Designing a minibinder against an axonemal dynein light chain

The target was the 33 kDa inner dynein arm light chain of the axoneme.

Target sequence: MKNNAFDKKFNNQPSGAKKLPPVDDKGRLKTPNQTEDVLNSILPPREWDENGQYWIQRVSSSPATRLDVINLQEQLDHMLQKRQARETGICPVRRELYSQCFDELIRQVTINCQERGLLLLRVRDEIRMSIAAYQTLYESSVAFGMRKALQEEQGKTDMEIKIKELEEEKALLEQQVTELKAKCEMIEKHEAEQRAMEERKHAEEIAFLKKTNVQLKTQLEGILSPQKKS

Starting binder sequence: SSSEEDQAKLREAVEAFLAALEAKDKVEAWRTFINVVIRMLLADDDDTEESLRLLAYLGSRLIKVVPDSLANDLDNN

Predicted complex (target, then binder):
């Protein structure tokens, strides 16, 4: 705030080492400049202490030359580039430089025509009020948007964890299903083998009993039959 | 430069400002408004009432755009 890109608009007067306001030349002439009074009213002097010395900064009542007016836009563009102001979005450097330029314009316009100067001052004041109101809305919107984005990211993270857990559970269950299917196949094969073995065993028992029965019949026929000789 | 040249440049500046408003280019709107004021100073028009009406109209248009530019920046996020 101390440095102004448009230095010609200020009369900086140290009050000596005593921290006193600068002395007007009141002893010579007590005829106040109406333009100077208006300028001090609409662009109030700034006062500050620095290193034990009291400073006061007032706007100059000196009219700008035509060349100074023409060059003002180029000075603004130069300072914007020098201080690397952003071309888009909210940029504090741009706002500061535009504000300083606008105040210089108010000074020059007021010197030229006080009524135009006062009108321009009202435009500046209304712009300042509008920006302050919208800054509050913007800051609230940014805070809200940041909270919402964080909530969505946290929910997304929770879902990713849950997805991984479900995928692990699915893999485990699929392995269990595969194992159980293999067990079912082994049981079915084992049961088929057991049935085949039991059927063979029964068939062997039936064959043995038939053979025994045939042998007993043959022995009985040998006993009951008349003998032939042969 | 001549008075006619200064008036022509003022008309050009006003047209640039209105074009920036129509294009919804907020930064350019502010920059061109500054140029309009500069050209009003250089034109040094004696018709104070017309100059005041022009400044009031253009100023009111600028005031309206500045809040919209902040809103648009939020939407571009």

All structures and binding effects here are predictions rather than measurements, and they may be mistaken.

The first trial made the mutation V37->K in the binder's second helix, where valine rested against the target's L105 and L120. Computed binding fell sharply, and the starting sequence remained the working design. The variant could not be placed reliably on the target, probably because a charged side chain is costly to bury between leucines.

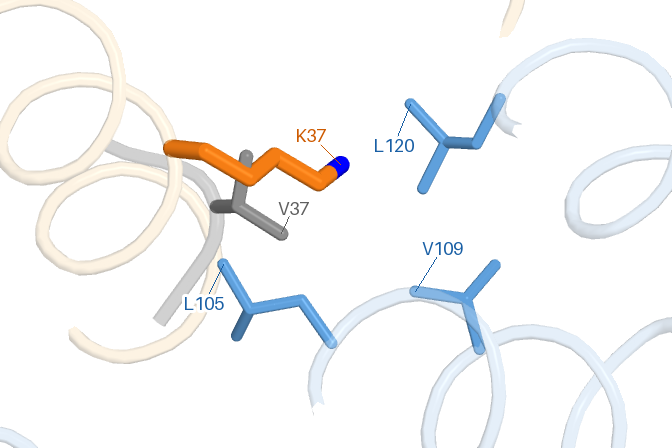
V37->K near target L105, V109 and L120, with the old side chain gray, the new one orange and target residues blue. Each close-up shows one of several predicted models, with close polar atoms joined by dashes; the discussion ignores those that don't recur across predictions.

Next came I34->L, one turn away, where isoleucine touched target C101 and L105. Computed binding held about level, so isoleucine stayed. Leucine kept L105 and met F102 in place of C101, suggesting that this hydrophobic patch accepts a different shape of the same size.

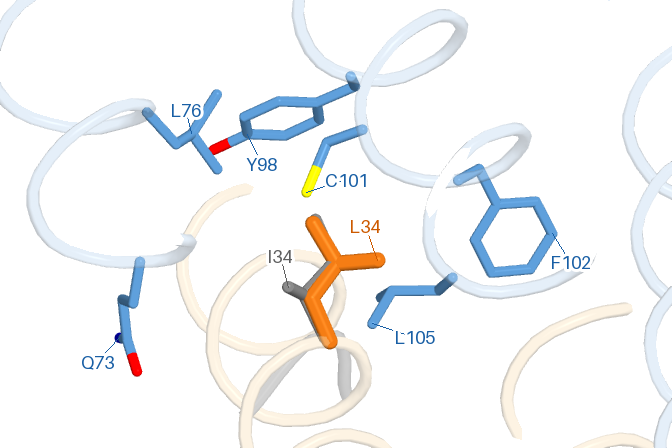
I34->L among target Y98, C101, F102 and L105.

W30->E replaced a second-helix tryptophan that lay against target Y98. Computed binding went up, and the mutation joined the working design. Glutamate still touched Y98 and added a salt bridge to target R95. That charge pairing was probably worth more than the large ring it replaced.

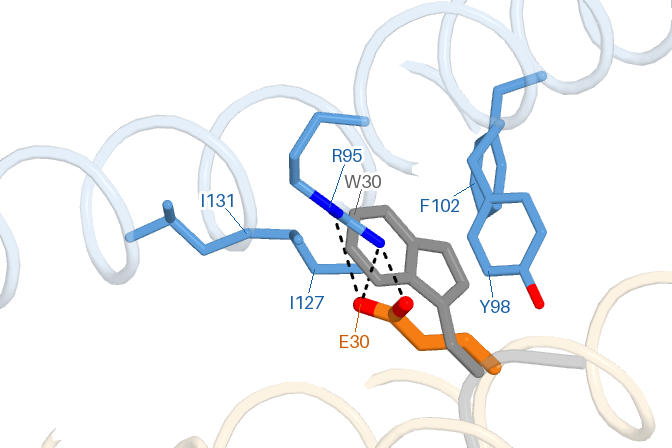
W30->E beside target R95 and Y98.

On that background, I38->M changed a residue in contact with target V69, L72 and Q73. There was little change in computed binding, and isoleucine was retained. Methionine reached the same residues, although binder I34 lost touch with target C101. A flexible hydrophobic chain apparently served about as well as a branched one.

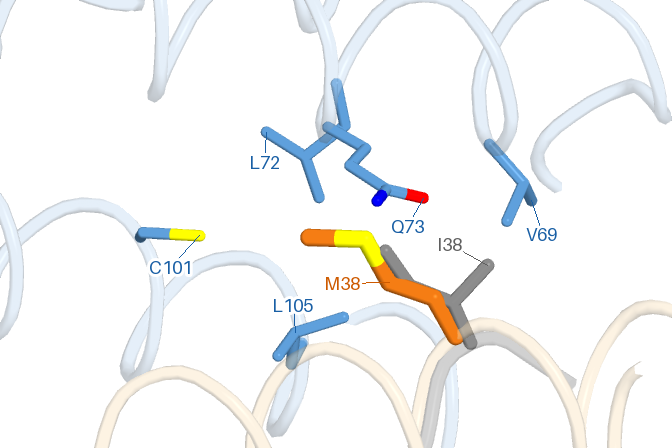
I38->M with target V69, L72 and Q73.

Farther along the helix, L42->W replaced a leucine that touched target R66, V69 and I70 and formed a backbone hydrogen bond to R66. Computed binding dropped steeply, and the mutation was discarded. Tryptophan still met R66 and V69, but the I70 contact and the hydrogen bond were gone, perhaps because the ring was too bulky to sit as leucine had.

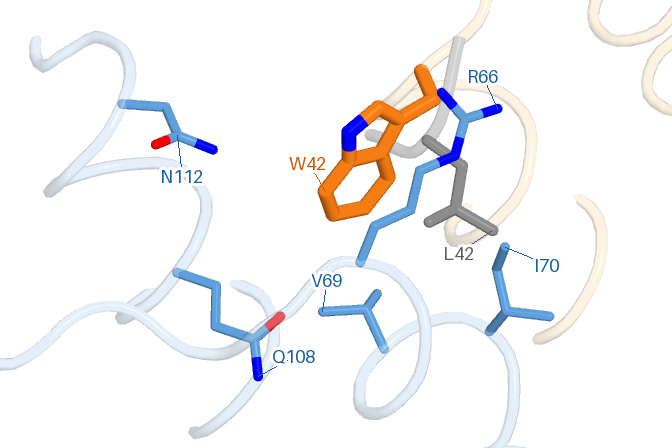
L42->W near target R66, V69 and I70.

In the binder's third helix, V66->F altered a valine lying against target Y134. This sent computed binding far down, so valine stayed. No dependable bound arrangement emerged. Aromatic rings often pair well, but this position may have lacked room for one.

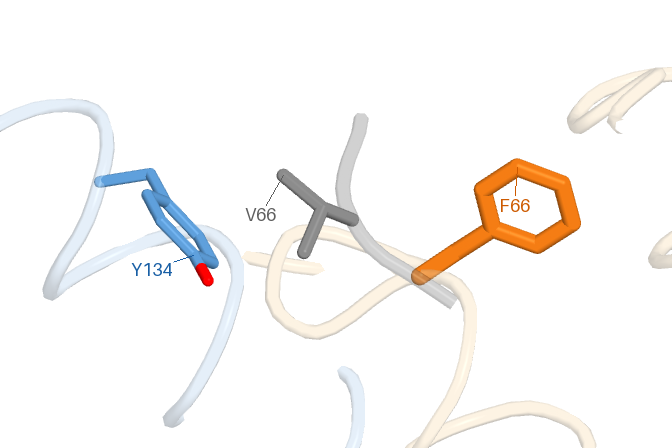
V66->F near target Y134, with the variant overlaid on the earlier design's pose.

D75->A removed an aspartate near the end of the third helix that had no lasting contact with the target. Computed binding rose, and the working design now carried W30->E/D75->A. Alanine made no steady contact either, but binder V27 gained one with target E87, and binder I63 with target V123. The effect was presumably indirect, perhaps arising from alanine's preference for helices or from the loss of a negative charge.

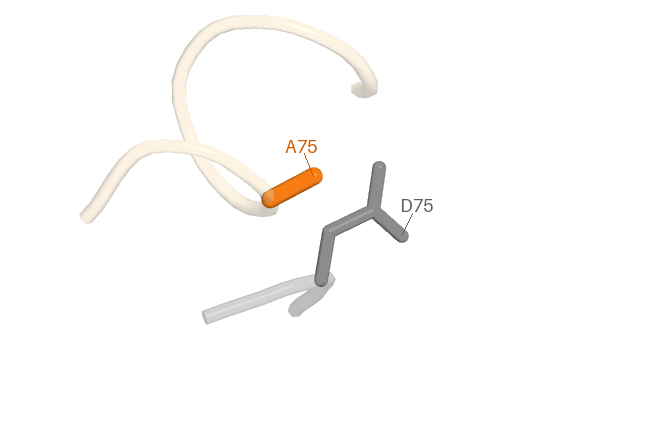
D75->A, with no target residue close enough to show.

E30->W then put tryptophan back where glutamate paired with target R95 and touched Y98. Computed binding went down, so glutamate was kept. The ring reached target Y98, F102 and I127, but the salt bridge disappeared, and binder V27, F33 and I34 lost contact with target E87, V123 and Y98, respectively. Both directions of this swap suggested that the charge pair suits the site better than extra hydrophobic surface.

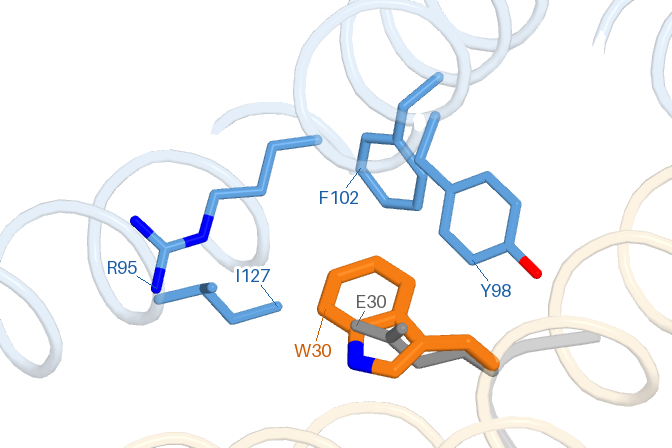
E30->W among target R95, Y98, F102 and I127.

L62->V shortened a third-helix side chain that leaned on target I127. The result was lower computed binding, and leucine remained. Valine touched target E126 and I127, but the binder shifted. Its E30 gained contacts with target I127 and I131, its R31 traded a salt bridge with target D77 for contact with Y98, and its I34 left target C101. The shorter chain may have drawn the binder into a poorer overall fit.

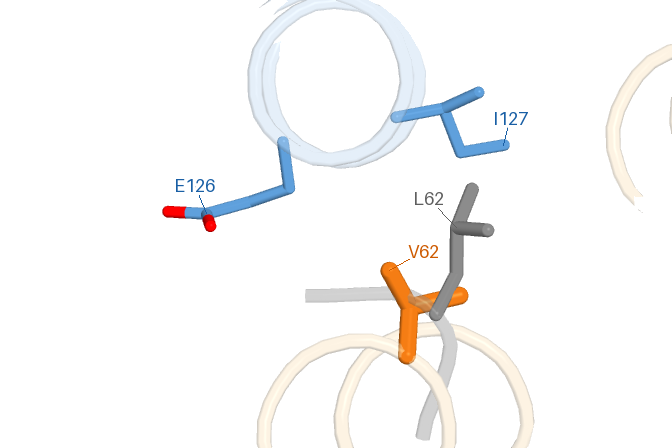
L62->V beside target E126 and I127, with the old binder overlaid on the new pose.

Earlier in the same helix, L52->W replaced a leucine lying along target E115 and R116. Computed binding went down a long way, and the working design was unchanged. Tryptophan touched target V109 and R116, while binder L41 lost its contact with target Q108. The ring may have crowded the area that L41 occupied.

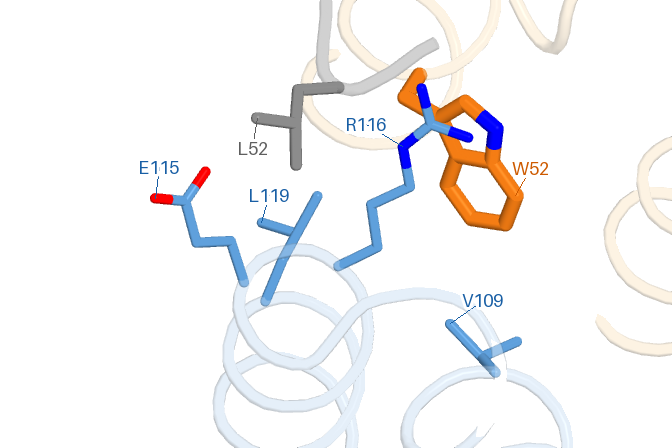
L52->W near target V109, E115 and R116.

One turn on, L55->Y changed a leucine that met target R116 and L119. Computed binding declined, and tyrosine was not adopted. It touched the same residues, so the contacts do not explain the loss, though its size or polar hydroxyl may have been a poor match.

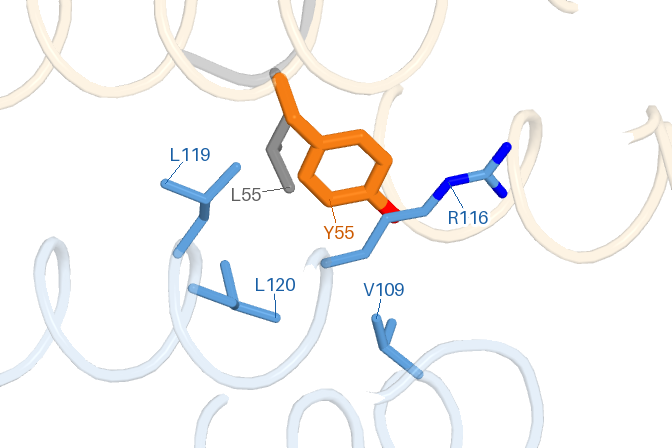
L55->Y with target R116 and L119.

In the binder's first helix, D6->V replaced an aspartate that formed a salt bridge with target R66. Computed binding fell, so aspartate stayed. Valine only grazed R66, and binder V27 lost contact with target E87. The missing charge pair is the simplest explanation.

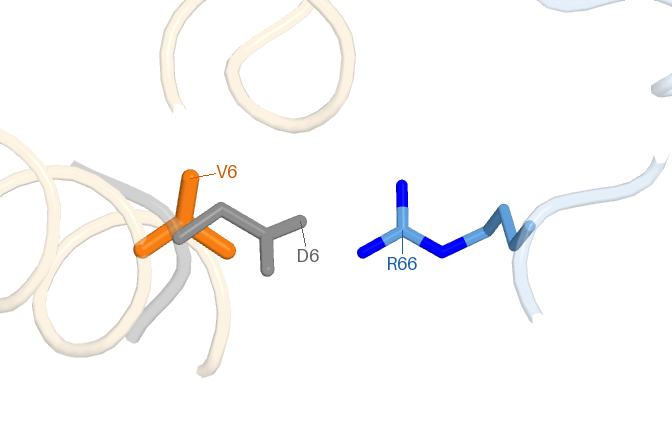
D6->V beside target R66.

I34->Y returned to the isoleucine that now sat among target Y98, C101, F102 and L105. A large drop in computed binding followed, and the mutation was set aside. Tyrosine exchanged C101 for target L76 and hydrogen-bonded to the backbone of Y98. However, binder R31 lost its salt bridge to target D77, and binder I63 lost target V123. Since leucine had been tolerated, the pocket probably suits a medium aliphatic chain better than a large ring with a polar tip.

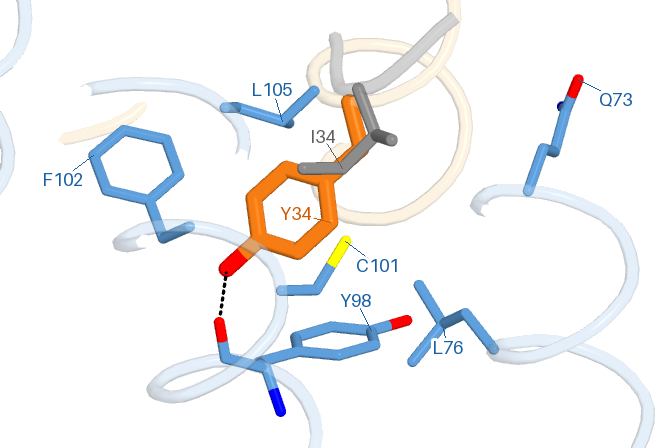
I34->Y among target L76, Y98, C101, F102 and L105.

Next door, F33->N replaced a phenylalanine nestled against target F102, L120 and V123. Computed binding plunged, and phenylalanine was retained. The variant had no trustworthy placement on the target. A small, polar asparagine probably could not cover that hydrophobic surface.

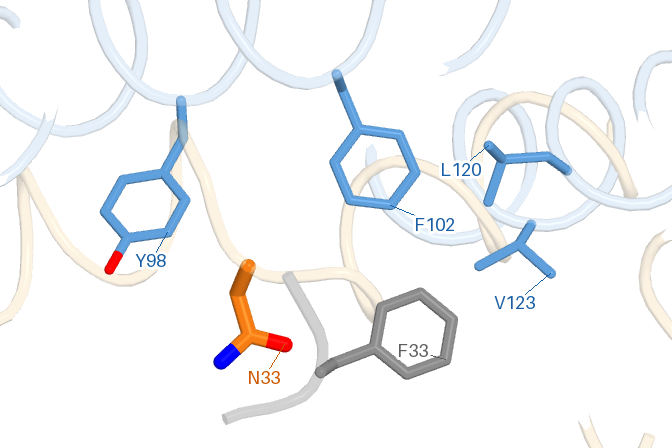
F33->N near target F102, L120 and V123, with the variant overlaid on the earlier design's pose.

D73->H changed a third-helix aspartate that touched G89 in a target loop and hydrogen-bonded to its backbone. Computed binding decreased, leaving aspartate in place. Histidine lay against target Y134 and Y138 instead, and those contacts apparently did not make up for leaving the loop.

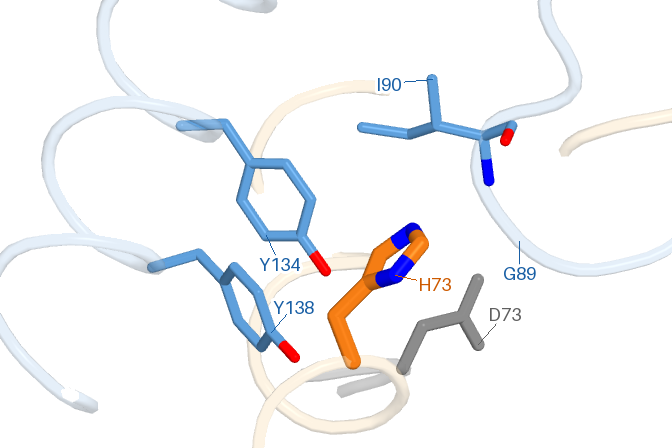
D73->H with target G89, Y134 and Y138, with the old binder overlaid on the new pose.

P67->N replaced a proline within the third helix that rested on target Y134. Computed binding went up, and the working design became W30->E/P67->N/D75->A. Asparagine hydrogen-bonded to target S130, which binder L70 now also touched, while binder F33 lost target V123. The new bond may have helped, as may the removal of a proline, which interrupts a helix's backbone hydrogen bonds. This trial could not separate those effects.

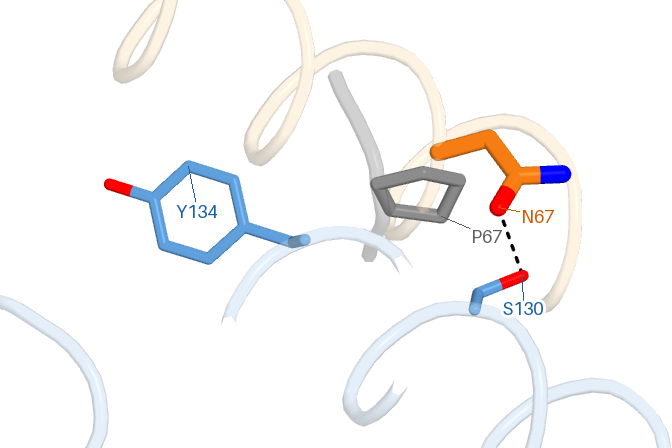
P67->N beside target S130 and Y134.

At the binder's C-terminus, N77->Y changed an asparagine in contact with target Y138. Computed binding was essentially unmoved, and asparagine stayed. Tyrosine also touched Y138, suggesting that a ring had little to add at this chain end.

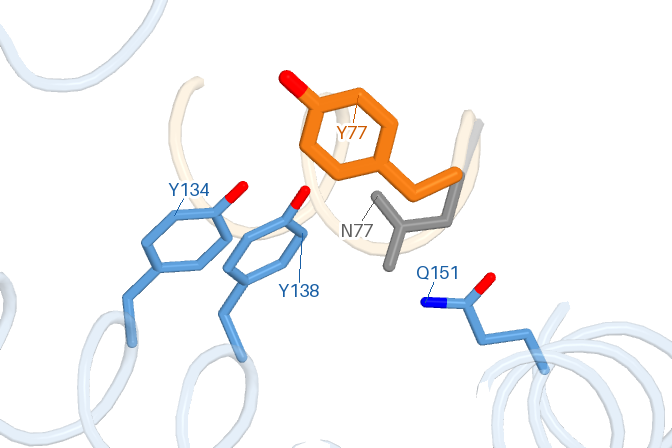
N77->Y near target Y134, Y138 and Q151, with the old binder overlaid on the new pose.

L74->I altered a third-helix leucine that touched target Y134 and L137. Computed binding stayed about the same, so leucine was kept. Isoleucine held on to Y134 but not L137, and binder S51 lost its hydrogen bond to target R116. Those particular contacts may have contributed little.

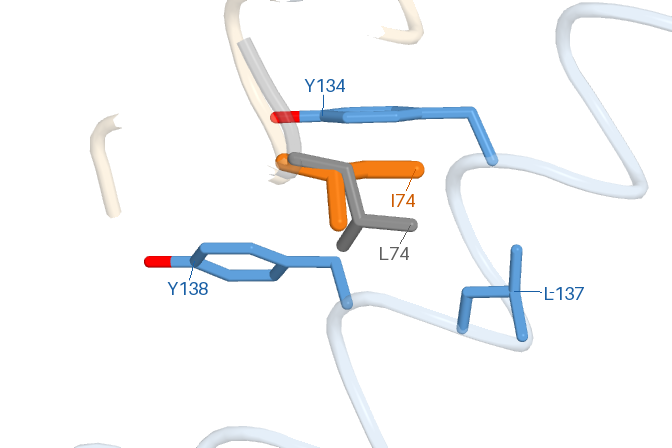
L74->I with target Y134, L137 and Y138.

The best design overall carried W30->E/P67->N/D75->A, and its computed binding was far above that of the starting sequence.

Final binder sequence: SSSEEDQAKLREAVEAFLAALEAKDKVEAERTFINVVIRMLLADDDDTEESLRLLAYLGSRLIKVVNDSLANDLANN

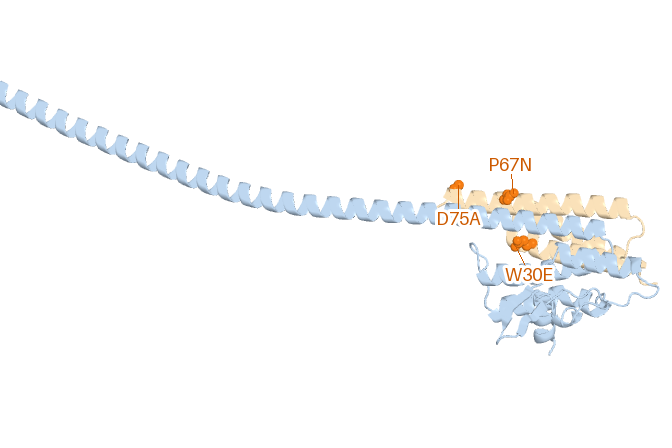
The final complex, with the target pale blue, the binder pale orange and the side chains of W30->E/P67->N/D75->A as orange spheres.

For this target, the predictions favor a closely fitted hydrophobic center. On the binder's second helix, that means an aromatic F33, a medium aliphatic residue at 34 and a small nonpolar V37, together covering target Y98, F102, L105 and L120. Isoleucine or leucine served at binder position 34, and isoleucine or methionine at 38. Leucine was preferred over the one alternative tried at each of positions 42, 52, 55 and 62.

Around that center, the predictions favor matched polar partners: acidic residues at binder positions 6 and 30 for target R66 and R95, and asparagine over proline at 67 for target S130. The salt bridge from binder R31 to target D77 may also be worth preserving, though it was never tested alone. Near the binder's C-terminus, aspartate was favored over histidine at 73 and alanine over aspartate at 75, while 74 and 77 tolerated the swaps tried. The changes to avoid, judging by the largest drops in computed binding, are charged or polar residues at 33 and 37, and large rings in place of the aliphatic side chains at 34, 42, 52 and 66.